# Replacements in a nanobody against ubiquitin-related modifier 1 homolog

The target is ubiquitin-related modifier 1 homolog from Chlamydomonadales: MVKVKIEFSGGLELLFGNQKQHDVDVPVQEGKQLTAGHLIAWTRDNMLRERPELFVKGHTVRPGILVLINECDWELSGATESTISDGDVVVFISTLHGG

The starting binder is a nanobody, numbered sequentially along its chain: QGQLVESGGGLVQPGGSLRLSCADAGDLIGKRTSAWYRQAPGKERELVARITPSGAIVYADFVKGRFTISRDNAKSTLYLQMNSLKPEDTAMYYCARLQRGRGLSLYWGQGTRVTVSA

Computed backbone of the complex, before any changes:
């Protein structure tokens, strides 16, 4: 299990019960590392309540969603291939504004 | 919170250039991740480019070397140099900056319009 703090922002929290912050334990195979791509898929399958097209596209987040790992842009650590360690804080920020 | 004010939009012919500016009265441009987003009528708002406090830059795939994000930390101003403009670049362009409150979120400017047409 990898302990992760997940935060949703920019309207994305509405897809997750209107709760912005989540403390989760993500199962991983012994000797394996949790990647950001694995976390996204796990979050989609275990936490997302509706409208998956507003969170994911293919094997990553919907375009325009900002992903930060410990306040750093995930692109600096490999995007979906970024390693997520125990105690990491992962923030998803969307542009889901009602027009 | 501070205000973000975009400027530099306008009407330009295909192949032309524009330079967008975003002044941050909150003085946080060099201190927080900042970005340009755009939204065409009837479409979703999409990332154009972002720059981190350390200076790392990410561009959307559609930019393909035509746009350059930069900043002037002393003036707390974010820039987008837009070259080789195409009609599909027609949109409202928004400046955004990370802010802290009860969590991380984006703070948005009011936008500046870019129209690319013959």
């Amino acid at each position: 299990m990898v302990k992760v703090k997940i935060e949703f922002s920019g309207g994305l929290e509405l897809l997750f019960g209107n709760q912005k912050q989540h403390d989760v334990d993500v199962p991983v195979q012994e000797g394996k590392q949790l990647t950001a791509g694995h976390l996204i898929a796990w979050t989609r399958d275990n936490m997302l309540r509706e409208r998956p097209e507003l969170f994911v596209k293919g094997h990553t987040v919907r375009p325009g969603i900002l992903v930060l790992i410990n306040e750093c842009d995930w692109e600096l650590s490999g995007a979906t291939e970024s390693t997520i360690s125990d105690g990491d804080v992962v923030v998803f920020i969307s542009t889901l504004h009602g027009g | 919170q501070g205000q973000l004010v975009e400027s530099g939009g306008g009407l330009v012919q295909p192949g032309g250039s524009l330079r967008l500016s975003c002044a941050d009265a909150g003085d946080l441009i060099g201190k927080r991740t900042s970005a340009w987003y755009r939204q065409a009528p009837g479409k979703e708002r999409e990332l154009v480019a972002r720059i981190t406090p350390s200076g790392a830059i990410v561009y959307a795939d559609f930019v393909k070397g035509r746009f350059t994000i930069s900043r002037d930390n002393a003036k707390s101003t974010l820039y987008l140099q837009m070259n080789s403009l195409k009609p599909e670049d027609t949109a409202m362009y928004y400046c955004a900056r990370l802010q802290r409150g009860r969590g991380l979120s984006l703070y948005w400017g009011q936008g500046t319009r870019v129209t690319v047409s013959a």

All structures and effects on binding here are computed rather than measured.

## Design 1: G103K

Problem: Can I order G103K without worrying about losing binding?

Solution: No, predicted binding drops. Gly103, in the binder's CDR3 loop, only grazes target Glu7. Lysine might seem a natural partner for that acid, but the variant has no reliable modelled pose to explain the loss. The parent sequence, our best so far, stays unchanged.

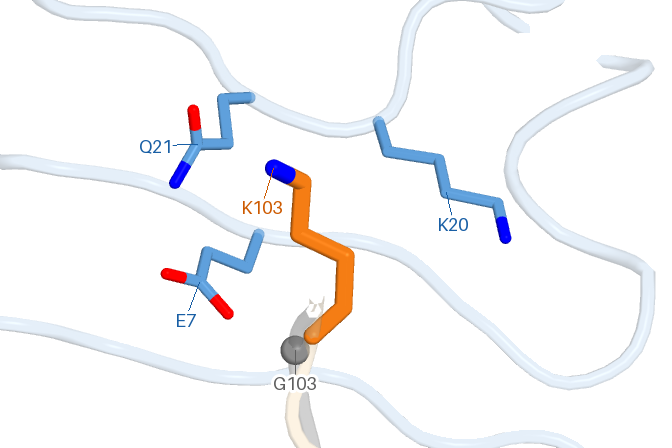
G103K near target Glu7, Lys20 and Gln21, with the old residue gray, the new one orange and target residues blue. Only one of the repeated predictions is pictured each time, with dashes for its possible hydrogen bonds; the text goes by what most predictions agree on, which may be fewer bonds.

## Design 2: R100H

Problem: If built, would R100H beat the parent sequence?

Solution: Probably not; it is predicted to fall short. Arg100 in CDR3 forms a salt bridge with target Glu71. Histidine's placement is uncertain, but a shorter, mostly neutral side chain probably cannot maintain that pairing. Arg100 stays.

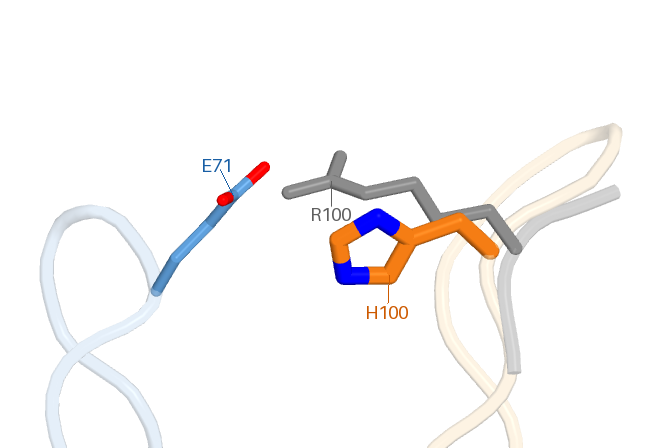
R100H beside target Glu71.

## Design 3: R100N

Problem: What is the best estimate for R100N: stronger, weaker or preserved binding?

Solution: Weaker, by this estimate, so arginine remains. No dependable pose emerges, but asparagine has no charge to offer target Glu71. Both replacements at this position suggest that the salt bridge matters.

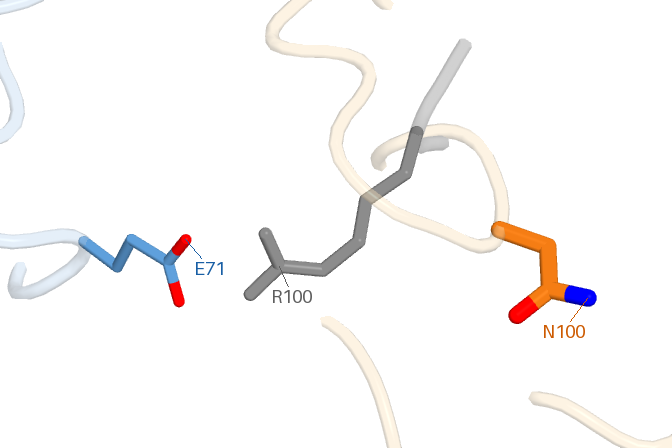
R100N laid onto the parent's pose, beside target Glu71.

## Design 4: A56G

Problem: Could A56G boost affinity for the target?

Solution: No, predicted binding stays level. Ala56 in CDR2 just brushes target Leu76, as does glycine, so the methyl group seems to contribute little here. The parent sequence keeps alanine.

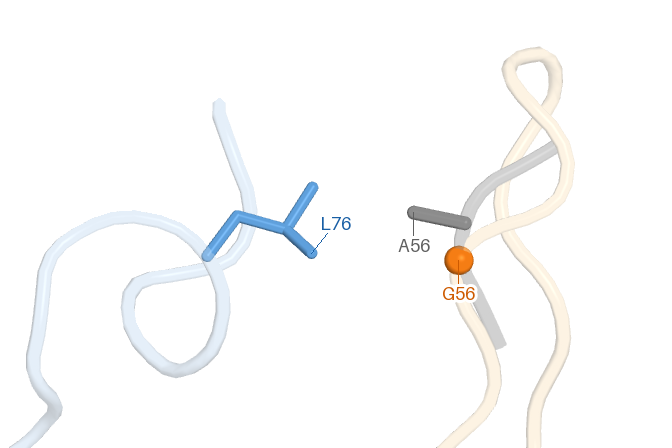
A56G beside target Leu76.

## Design 5: R50Y

Problem: Say we engineer in R50Y. Gain, loss or no real change?

Solution: A predicted loss. Arg50 in CDR2 rests against target Leu66 and forms a salt bridge with target Asp73. Tyrosine cannot be placed reliably, but it lacks the positive charge, a likely cost. Arg50 stays.

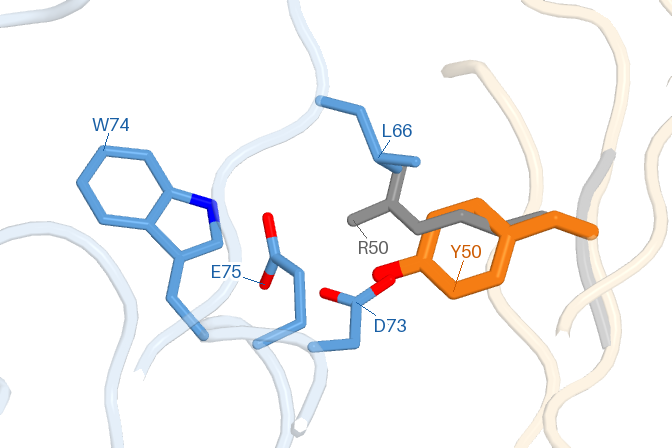
R50Y laid onto the parent's pose, near target Leu66, Asp73, Trp74 and Glu75.

## Design 6: T52H

Problem: Would T52H be a gain or a loss for binding?

Solution: A loss, as computed, and it is set aside. Thr52 in CDR2 sits against target Asp73. A bulky ring may fit poorly there, though the variant's pose is too uncertain to tell.

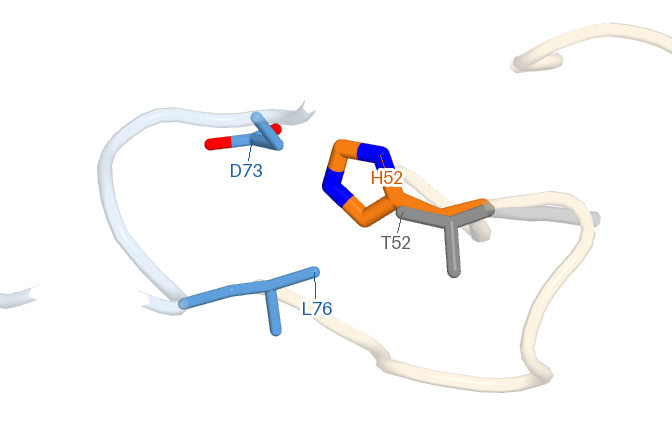
T52H laid onto the parent's pose, near target Asp73 and Leu76.

## Design 7: L98E

Problem: Can I order L98E without putting binding at risk?

Solution: No, binding is expected to drop. Leu98 in CDR3 nestles against target Leu66 and Leu68. The variant lacks a convincing pose, but burying a charge among hydrophobic side chains is usually costly. Leucine is retained.

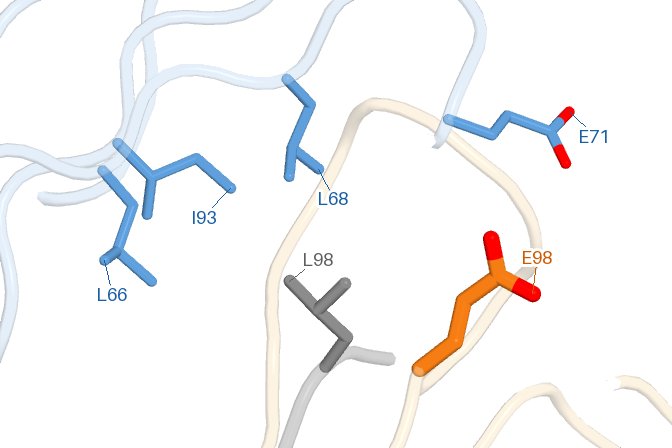
L98E among target Leu66, Leu68, Glu71 and Ile93.

## Design 8: T52E

Problem: Assuming T52E were built, would it outperform the parent sequence?

Solution: Most likely, yes; predicted binding improves. Where Thr52 simply leans on target Asp73, Glu52 hydrogen-bonds to that residue's backbone and reaches target Cys72 and Leu76. This extra reach plausibly outweighs bringing two acids close together.

Elsewhere, binder Glu44 gains contact with target Leu96, and binder Val58 with target Leu76. Binder Tyr37 loses its hydrogen bond to the backbone of target Gly64, and binder Leu98 parts from target Leu66. T52E joins the parent sequence.

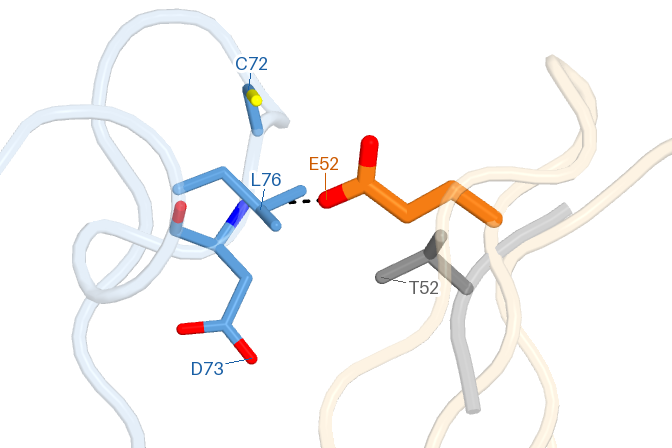
T52E beside target Cys72, Asp73 and Leu76.

## Design 9: G103K

Problem: With Glu52 in place, does G103K strengthen, weaken or preserve binding?

Solution: It weakens it sharply, by this estimate, and is left out. Glycine still skims target Glu7, and the lysine variant again has no trustworthy pose, so the contacts offer no explanation.

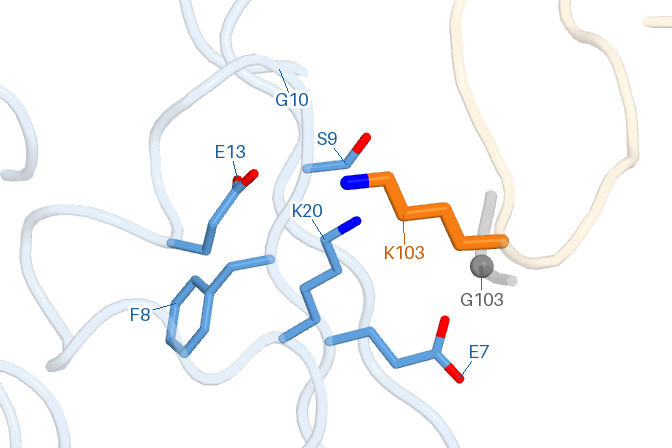
G103K near target Glu7, Ser9, Glu13 and Lys20.

## Design 10: T33N

Problem: Could T33N raise the binder's affinity?

Solution: Yes, predicted binding rises greatly. Thr33 in CDR1 grazes target Glu71, while Asn33 lightly touches target Leu68, Glu71 and Asp73. A small polar amide may suit this acidic neighborhood, but such faint contacts do not explain so large a gain. T33N is carried forward.

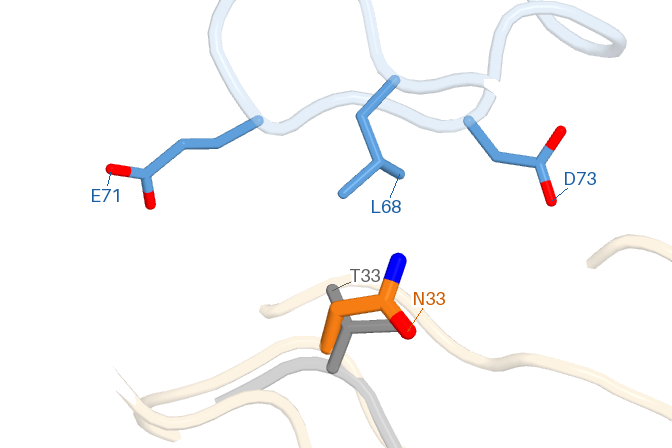
T33N near target Leu68, Glu71 and Asp73.

## Design 11: V58F

Problem: Suppose we introduce V58F. Gain, loss or no real change?

Solution: A large predicted loss. Val58 in CDR2 lies against target Asp73, Glu75 and Leu76. Phenylalanine gives up the Asp73 contact, and binder Ala56 loses the packing it now has against target Leu76. The ring may be too large for this close fit, and valine stays.

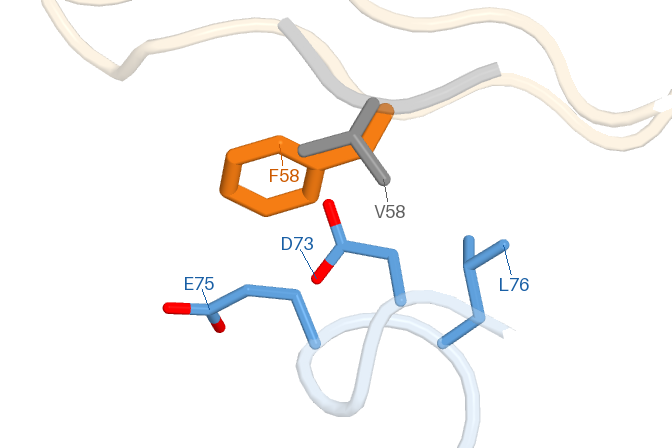
V58F beside target Asp73, Glu75 and Leu76.

## Design 12: R50Y

Problem: Alongside Asn33 and Glu52, would R50Y be a gain or a loss?

Solution: A heavy loss, as modelled. Arg50 presses against target Leu66 and Asp73 and pairs with the latter's charge. Tyrosine again gives no reliable pose, consistent with a need for that salt bridge. Arginine remains.

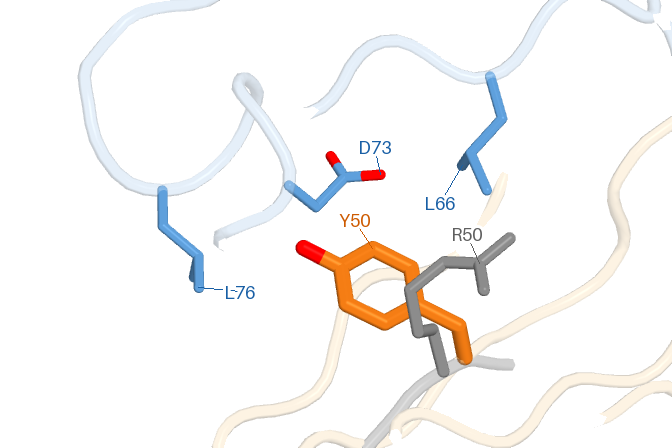
R50Y near target Leu66, Asp73 and Leu76.

## Design 13: L104R

Problem: Can I order L104R and count on keeping binding?

Solution: No, predicted binding falls steeply. Leu104 in CDR3 makes backbone hydrogen bonds with target Glu7 and Ser9 and sits against target Glu71 and Val91. Arginine's position is unresolved, but its length and charge could disrupt both the packing and the backbone pairing. Leu104 stays.

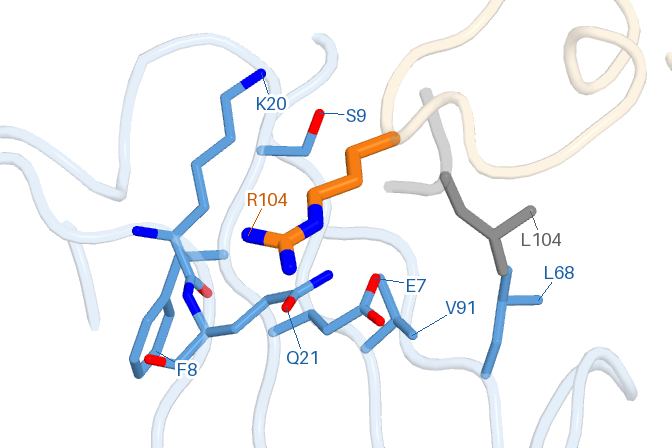
L104R laid onto the parent's pose, near target Glu7, Ser9, Leu68 and Val91.

## Design 14: N33L

Problem: Would an N33L variant bind better than the parent sequence?

Solution: Probably not; it is predicted to fall far short. Leucine still brushes target Leu68 and Asp73 but no longer Glu71, and binder Arg50 and Val58 both lose packing against target Asp73. Asparagine, which is kept, may help its neighbors settle into place.

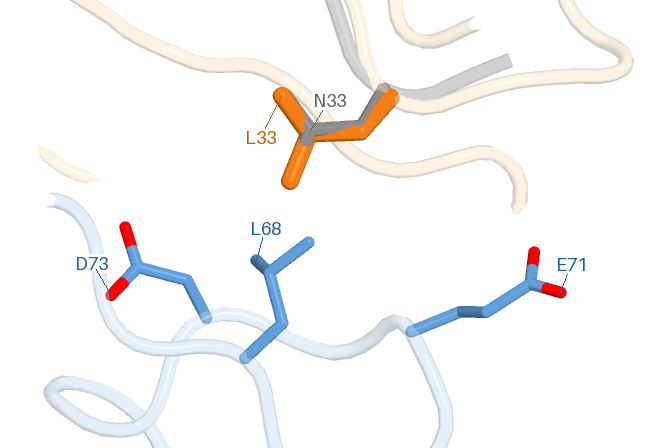
N33L near target Leu68, Glu71 and Asp73.

## Design 15: G103V

Problem: At best estimate, does G103V strengthen, weaken or preserve binding?

Solution: It strengthens it, by this prediction. Glycine hardly reaches target Glu7 and Gln21, whereas valine rests against target Glu7 and Lys20. That packing apparently outweighs a lost backbone hydrogen bond between binder Arg102 and target Gln21. Being compact and neutral, valine may fit beside Lys20 where lysine would be repelled. G103V enters the parent sequence.

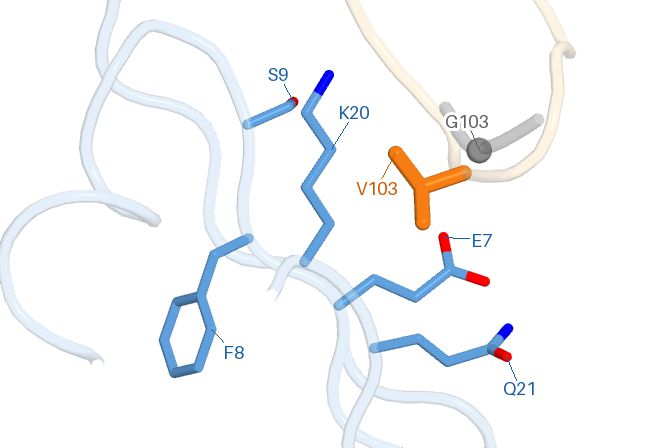
G103V near target Glu7, Lys20 and Gln21.

## Design 16: N33Y

Problem: Could N33Y boost binding to the target?

Solution: No, it is expected to reduce it. Tyrosine trades asparagine's light touches for firmer contact with target Leu66 and Asp73. However, binder Arg50 loses its packing against target Leu66, as does binder Val58 against target Glu75, suggesting that the ring displaces its neighbors. Asn33 stays.

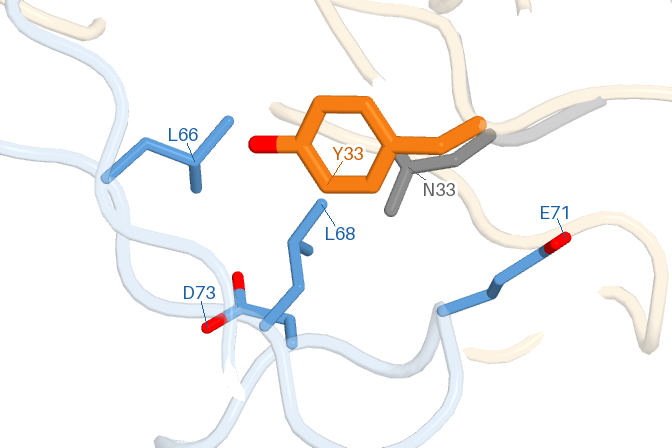
N33Y among target Leu66, Leu68, Glu71 and Asp73.

## The best design: T33N/T52E/G103V

The best design has a confidently modelled interface and is predicted to bind far better than the start: QGQLVESGGGLVQPGGSLRLSCADAGDLIGKRNSAWYRQAPGKERELVARIEPSGAIVYADFVKGRFTISRDNAKSTLYLQMNSLKPEDTAMYYCARLQRGRVLSLYWGQGTRVTVSA

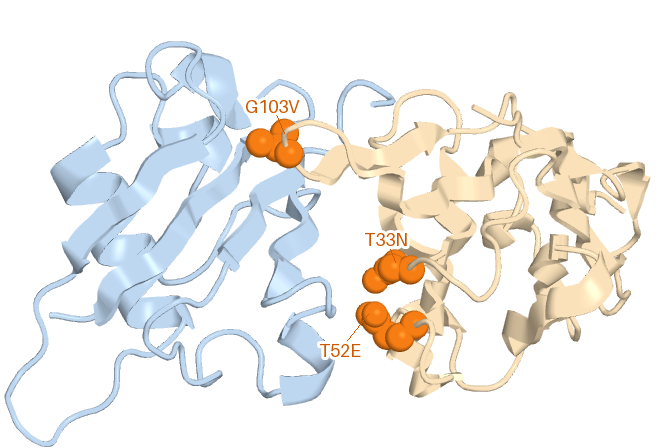
The whole complex, with the target pale blue, the binder pale orange and the T33N/T52E/G103V side chains as orange spheres.

## What this target wants from a binder

The predictions favor arginine at binder positions 50 and 100, paired with target Asp73 and Glu71 respectively. They also favor leucine at 98 and 104, against target Leu68 and Val91, with Leu104 adding backbone hydrogen bonds. Around these, the preferred side chains are a small polar asparagine at 33, a glutamate at 52 that reaches the target's backbone, and compact valines at 58 and 103.

Other modelled contacts are untested by replacement. Binder Leu106 covers target Leu66 and Ile93, framework Tyr37 and Trp108 meet target Thr95, and framework Glu44 forms a salt bridge with target Arg62.

The predictions disfavor giving up either arginine, or placing glutamate at 98, lysine at 103 or arginine at 104. They also argue against leucine at 33 and the rings tried at 33, 52 and 58, where extra bulk may cost neighboring contacts.